Engineer: Which surface of the target does the binder cover?

Analyst: A mostly helical face of a DUF3572 domain-containing protein from Hyphomicrobiales, where hydrophobic side chains lie among charged ones. All structures and binding outcomes here are computational estimates, and none has been measured.

Engineer: The target sequence is MQHFQEEPENSASEQDLAIAILVWLSREPEMLSRFCALSGVEAGQLRALAGDPGFARAMIGFIAGHEPTLMAFCSDNDIAPETVSRAWQRLEYGHGGDE

The starting binder, a nanobody numbered sequentially along its chain, is QVQLQESGGGLVQAGGSLRLSCVASGRPLGRALMVWFRQAPGKERKFVAAIDGRGSFVAESVKGRFTISRDNAKNTVHLQMNSLKPEDTAVYYCHSFRINDGEDYWGKGTQVTVSS

Co-folded model of the target and the binder:
């Protein structure tokens, strides 16, 4: 039994991708400002967001929703854009939405 | 085939410091995303800090107190924990993730106990 290790609604890979985006934003001040403006999240609350159940959706949605941002993130981190798109599709359809 | 082993945990009084280490074996760290999580008894696992090849980020609850760093020559990631508080008491886990491969690895954890 996974008695008290709660399963987050996101998979580990989605949480990890979201963390990678957060690390990237921390070194990209202009992108961080855009994230805060678009999401309504204040810069001072960004660090608390990592513990929030909606964290992965916020981070991955921000990247996936704007192609130039997606390409910049993926180029900077040597990540295939398809990896981000698949993660976003999983979040949009829920946890393995075709089950 | 990557193994992660944490060390450096223990019992410390509030206000004290500890330095955790996470040694990777089987493959060089390279630019892999390395993350520290912690889990207090009865609580969900929470993000503490992350580092990749170019930058790092720490959770708000530990900002100004914890610093994450990497030593690629020793294939090791460190978490320097200063000004420790009882609420920092948890098992601390090292986690390695290579995003394109979908591979993830977890250490077995190291206990940190901060007494008041």
């Amino acid at each position: 039994m996974q008695h008290f290790q709660e399963e987050p609604e996101n998979s580990a890979s989605e949480q990890d991708l979201a963390i990678a985006i957060l690390v990237w934003l921390s070194r990209e001040p202009e992108m961080l400002s855009r994230f805060c403006a678009l999401s309504g999240v204040e810069a001072g609350q960004l660090r608390a967001l990592a513990g929030d159940p909606g964290f992965a959706r916020a981070m991955i949605g921000f990247i996936a929703g704007h192609e130039p941002t997606l390409m910049a993130f993926c180029s900077d981190n040597d990540i295939a854009p398809e990896t981000v798109s698949r993660a976003w599709q999983r979040l949009e359809y829920g946890h393995g939405g075709d089950e | 085939q990557v193994q992660l082993q944490e060390s450096g945990g223990g019992l410390v009084q509030a206000g004290g410091s500890l330095r955790l280490s996470c040694v990777a074996s089987g493959r060089p760290l390279g630019r892999a995303l390395m993350v520290w999580f912690r889990q207090a008894p009865g609580k969900e696992r929470k993000f503490v800090a992350a580092i990749d090849g170019r930058g790092s980020f720490v959770a708000e609850s530990v900002k100004g107190r914890f610093t994450i760093s990497r030593d690629n020559a020793k294939n090791t990631v460190h978490l320097q924990m200063n000004s420790l508080k009882p609420e920092d008491t948890a098992v601390y886990y090292c986690h390695s993730f290579r995003i394109n491969d979908g591979e993830d690895y977890w250490g077995k954890g190291t206990q940190v106990t901060v007494s008041s």

How does the binder replacement Phe57Tyr look?

Analyst: Very poor; predicted binding deteriorates sharply. In CDR2, Phe57 rests against the target's Leu22, Ser26 and Arg47. The added hydroxyl may fit badly there, but the mutant has no reliable pose to confirm that. The starting design remains the parent sequence.

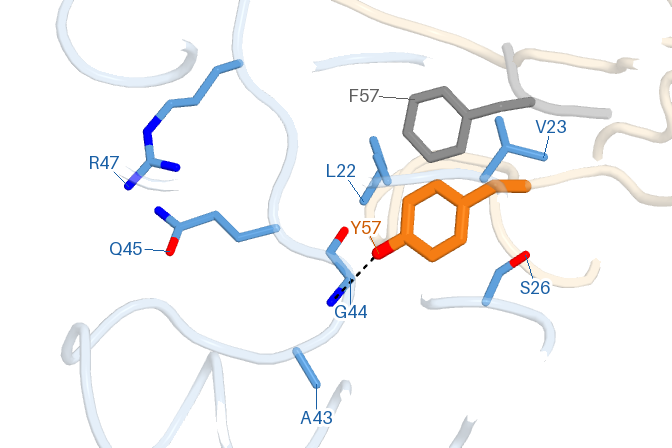
Phe57Tyr near target Leu22, Ser26 and Arg47, with the old side chain gray, the new one orange and target residues blue. Here and below, any dashes link polar atoms that lie close in one sampled model; the discussion ignores those that don't recur across predictions.

Engineer: Is Asn100Ile + Asp104Tyr a help, a hindrance or neither?

Analyst: A predicted hindrance, so we drop it. In CDR3, Asn100 hydrogen-bonds to the backbone of target Asp78 and Ala80, which isoleucine's side chain cannot do. Tyr104 removes a negative charge near target Asp16 but only grazes it and Ala12. The pose also moves, and neither replacement can be blamed separately.

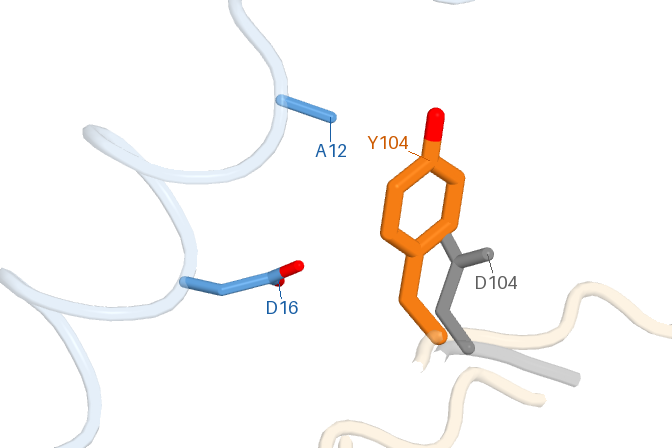
Asp104Tyr beside target Ala12 and Asp16.

Engineer: After Ala50Ser + Val58Ile, does the binder attach better?

Analyst: No, it is predicted to attach far less well, and the parent sequence stays. In CDR2, Ala50 brushes target Ile19 and Val23, while Val58 makes a backbone hydrogen bond to Arg47. Added polarity or bulk could be responsible, but the mutant's pose is too uncertain to say.

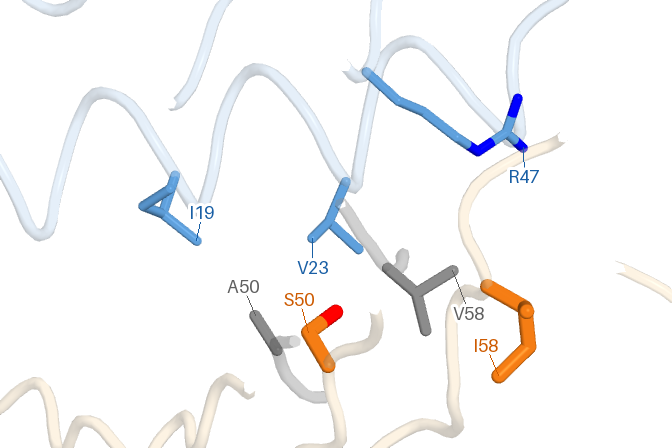
Ala50Ser + Val58Ile with target Ile19, Val23 and Arg47.

Engineer: How does Arg54Gln look?

Analyst: Poor; predicted binding falls, so Arg54 stays in CDR2. Glutamine avoids repelling target Arg27 and keeps a hydrogen bond to Asp76's backbone, but gives up the salt bridge to Asp76. The binder's Arg31 also loses its bridge to Asp78. Those losses seem to outweigh a new bridge from binder Glu60 to Arg47.

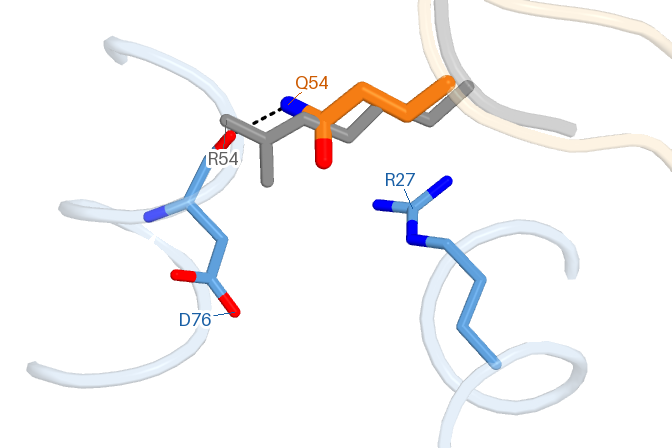
Arg54Gln with target Arg27 and Asp76.

Engineer: What is your verdict on Asn100Phe?

Analyst: A hindrance in the prediction, and not kept. Phenylalanine cannot reproduce asparagine's hydrogen bonds to the target's backbone around Asp78. That is a plausible cost, though no dependable pose emerges.

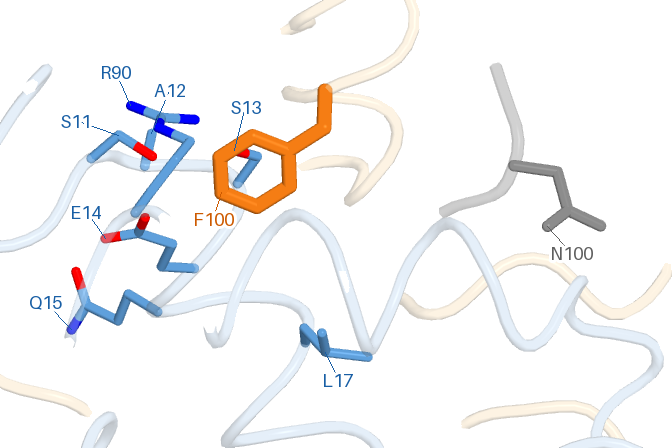
Asn100Phe laid onto the earlier design's pose, with target Ser11 to Gln15, Leu17 and Arg90.

Engineer: Does Phe97Ile + Ile99Leu + Asp104Ile make it attach better?

Analyst: Yes, it is predicted to, and this becomes the parent sequence. All three sit in CDR3. Ile97 keeps phenylalanine's contact with target Asp16 but not Ser13, and Leu99 still lies against Leu17 and Ile79. Ile104 scarcely reaches Asp16, but removes the like charge beside it. That relief may contribute, although the earlier mutant containing Tyr104 also offers it, and nothing isolates the cause.

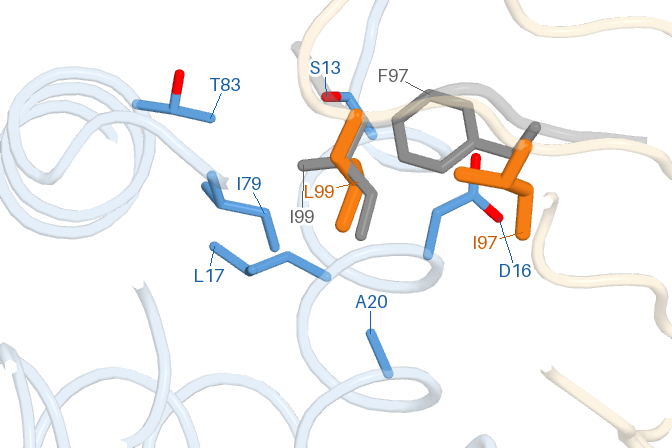
Phe97Ile and Ile99Leu with target Ser13, Asp16, Leu17 and Ile79.

Engineer: How does Ser56Pro + Ile97Gly look?

Analyst: Poor; expected binding weakens, and we keep neither. In CDR2, Ser56 skims target Val23 and Ser26, whereas proline gains a backbone hydrogen bond to Arg27. Glycine, however, leaves almost nothing against Asp16, and binder Glu60 loses a backbone bond to Arg47. Lost packing or altered loop flexibility could explain it.

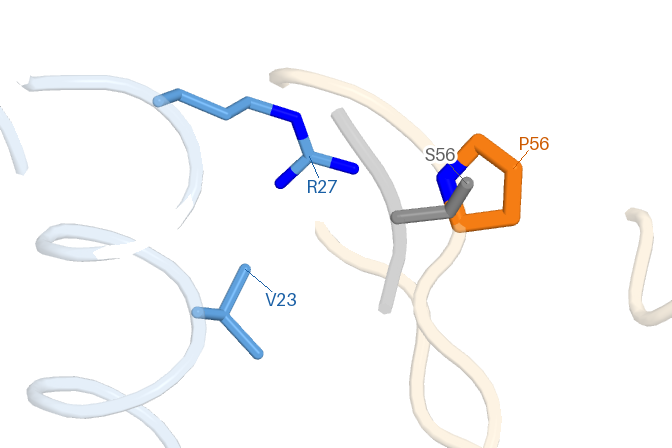
Ser56Pro with target Val23 and Arg27.

Engineer: Does Ile104Ser help or hinder?

Analyst: It helps predicted binding and joins the parent sequence. Where isoleucine hardly meets target Asp16, serine hydrogen-bonds to it and to the backbones of Asn10 and Ser11. Nearby, binder Gly102 pairs its backbone with Ala12, and Tyr105 settles against Asn10. A small hydroxyl side chain seems to suit the acid and let CDR3 lie along this target loop.

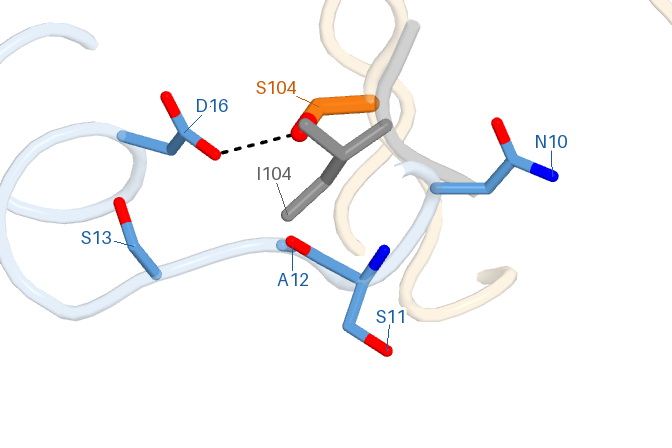
Ile104Ser with target Asn10 to Ser13 and Asp16.

Engineer: Does it attach better after Phe57Glu?

Analyst: No, less well in the model, so Phe57 stays. Glutamate retains contact with target Leu22 but loses Ser26 and Arg47, and binder Val58 loses its backbone bond to Arg47. Considering tyrosine too, this spot appears to prefer a nonpolar ring, despite the nearby positive charge.

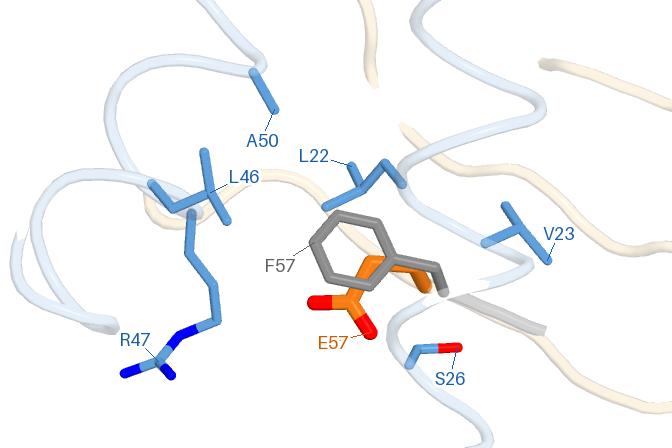
Phe57Glu with target Leu22, Ser26, Leu46 and Arg47.

Engineer: How does Asn100Arg + Gly102Tyr look?

Analyst: Promising; predicted binding improves, and both enter the parent sequence. Asn100 by now only grazes target Asp78, while arginine forms a salt bridge with it. Tyr102 preserves glycine's backbone bond to Ala12, adds one to Ser13's backbone, and lies against Ala12, Leu17 and Thr83. Charge pairing and added packing could both contribute.

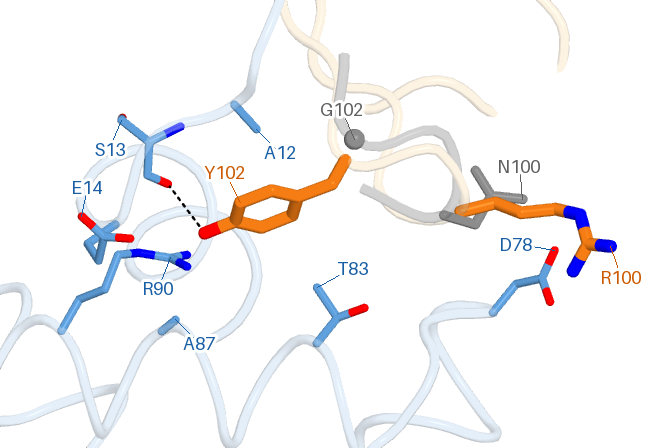
Asn100Arg + Gly102Tyr with target Ala12, Ser13, Asp78 and Thr83.

Engineer: And your verdict on Val58Glu?

Analyst: A predicted help, so we carry it forward. Its own contact remains the backbone bond to target Arg47. Around it, binder Phe57 gains Leu46 and Glu60 bonds to Arg47's backbone; farther off, Tyr102 reaches Ile79. A negative charge near Arg47 may be favorable, but no salt bridge appears, so the contacts only partly explain the gain.

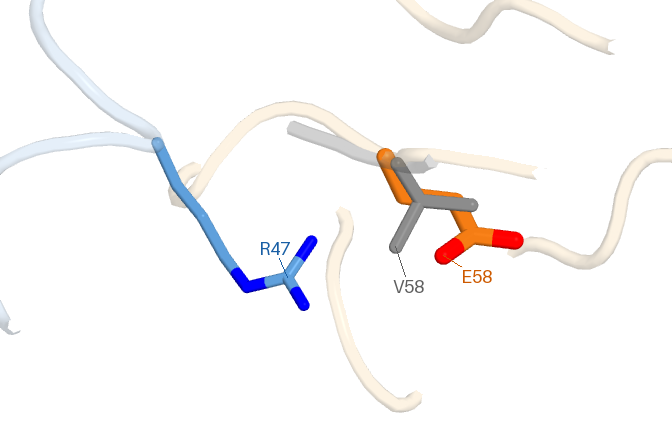
Val58Glu beside target Arg47.

Engineer: With Tyr102Asn, does it attach better?

Analyst: No, predicted attachment weakens, and Tyr102 stays. Asparagine keeps the backbone pairing with target Ala12, adds another hydrogen bond there and touches Ser11, but loses the ring's packing against Ala12, Ile79 and Thr83. This single replacement suggests that the packing is worth more than the extra polar contacts.

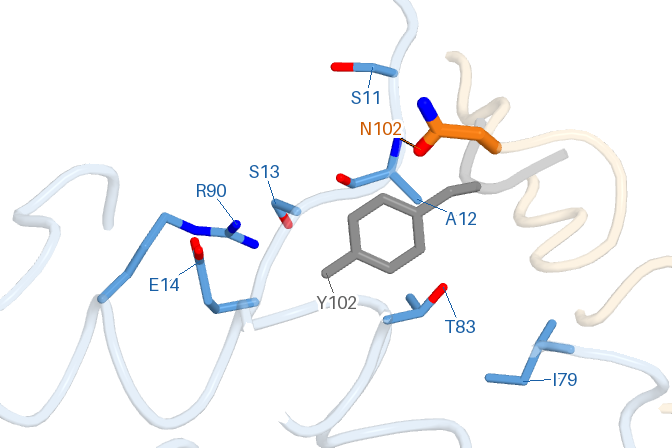
Tyr102Asn with target Ser11, Ala12, Ile79 and Thr83.

Engineer: How does His95Lys look?

Analyst: Unremarkable, with predicted binding about the same, so the parent sequence stands. At the base of CDR3, lysine trades histidine's hydrogen bond to target Asp16 for a salt bridge. Meanwhile binder Ser104 loses its bond to that acid and Tyr102 leaves Ile79, so gains and losses may cancel.

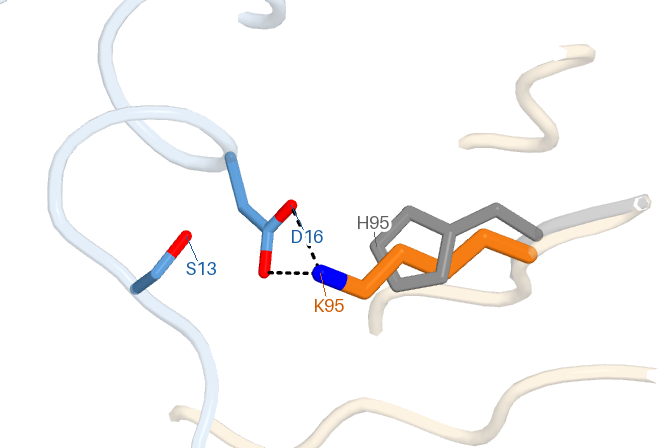
His95Lys with target Ser13 and Asp16.

Engineer: Is Leu33Arg + Arg54Pro + Leu99Val a help or a hindrance?

Analyst: A large predicted hindrance, and we discard it. In CDR1, Leu33 covers target Ile19 and Ala20; arginine abandons Ile19 and hydrogen-bonds to Asn77. Pro54 loses arginine's contact with Arg27. The shorter Val99 meets Asp16 and Leu17 instead of Ala20, Asn77 and Ile79. The pose shifts, and disrupted hydrophobic packing is a likely factor, though no replacement is isolated.

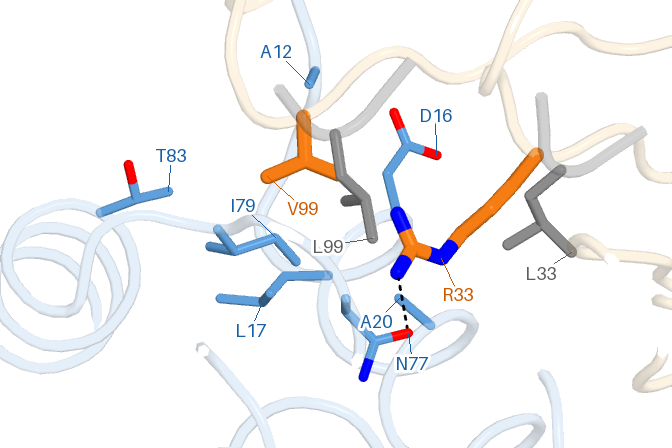
Leu33Arg and Leu99Val with target Asp16, Leu17, Ala20, Asn77 and Ile79.

Engineer: Does Asp52Tyr + Tyr105Asn make it attach better?

Analyst: No, far less well by prediction, so neither stays. In CDR2, Tyr52 touches target Ala20, Val23 and Asn77 but sacrifices aspartate's salt bridge to Arg27. In CDR3, Asn105 nearly loses Asn10, which tyrosine both leans on and hydrogen-bonds to. Either loss could matter.

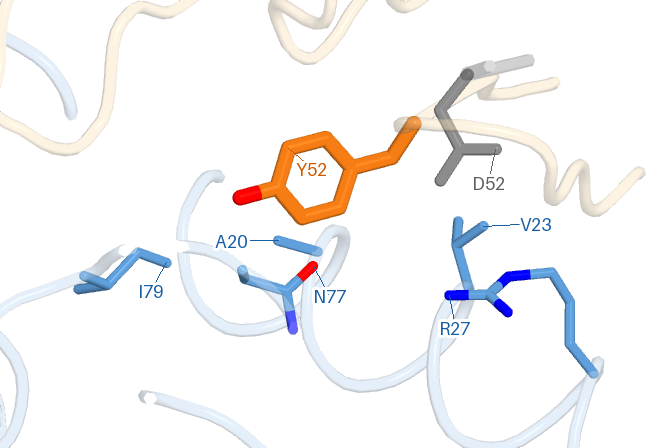
Asp52Tyr with target Ala20, Val23, Arg27 and Asn77.

Engineer: How does Arg54Pro + Phe57Trp + Ser104Val look?

Analyst: Very poor; computed binding drops steeply, and the parent sequence is unchanged. Pro54 still touches target Arg27, and Trp57 meets the same residues as phenylalanine. Val104 touches Asp16 but loses serine's hydrogen bonds to it and Asn10. That echoes the comparison with Ile104, although proline's rigidity or tryptophan's bulk may also cost something.

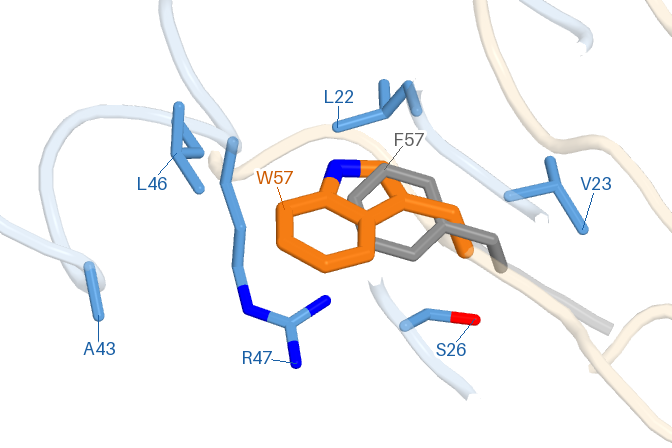
Phe57Trp with target Leu22, Ser26, Leu46 and Arg47.

Engineer: What is your verdict on Leu99Pro?

Analyst: A large hindrance to predicted binding, so Leu99 stays. Proline touches target Asp78 in place of Ala20, Asn77 and Ile79. Binder Ser104 also loses its bond to Asp16, and Tyr105 its packing against Asn10, suggesting that proline both vacates a hydrophobic patch and distorts CDR3.

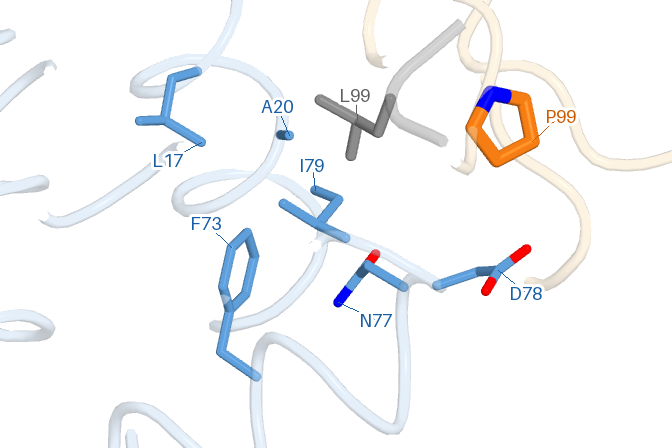
Leu99Pro with target Ala20, Asn77, Asp78 and Ile79.

Engineer: Which design is best overall?

Analyst: The one carrying Val58Glu + Phe97Ile + Ile99Leu + Asn100Arg + Gly102Tyr + Asp104Ser. It is predicted to bind far better than the start, with a confidently modelled interface.

Its sequence is QVQLQESGGGLVQAGGSLRLSCVASGRPLGRALMVWFRQAPGKERKFVAAIDGRGSFEAESVKGRFTISRDNAKNTVHLQMNSLKPEDTAVYYCHSIRLRDYESYWGKGTQVTVSS

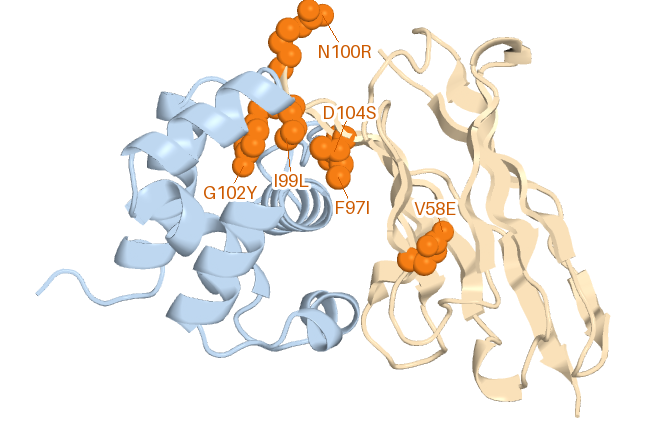
The whole final complex, with the target pale blue, the binder pale orange and side chains that differ from the start as orange spheres.

Engineer: What does this target want from a binder?

Analyst: The predictions favor hydrophobic cover with well-placed polar partners around it. Binder Leu33, Phe37 and Phe47 cover target Ile19, though none is tested alone. The clearest preferences are phenylalanine at binder position 57 against Leu22 and Arg47, an aliphatic side chain such as Leu99 against Ala20 and Ile79, and a ring such as Tyr102 against Ala12 and Thr83.

For polar partners, they favor a small hydrogen-bonding Ser104 beside target Asp16, histidine or lysine at 95, Glu58 near Arg47, and arginine over glutamine at 54. The salt bridges from binder Asp52 to Arg27 and Arg100 to Asp78, and Tyr105's hold on Asn10, look worth keeping, though their evidence comes from combined replacements.

They disfavor polar groups at 57, phenylalanine at 100, hydrophobic side chains in place of Ser104, proline at 99, and trading the ring at 102 for a small polar side chain.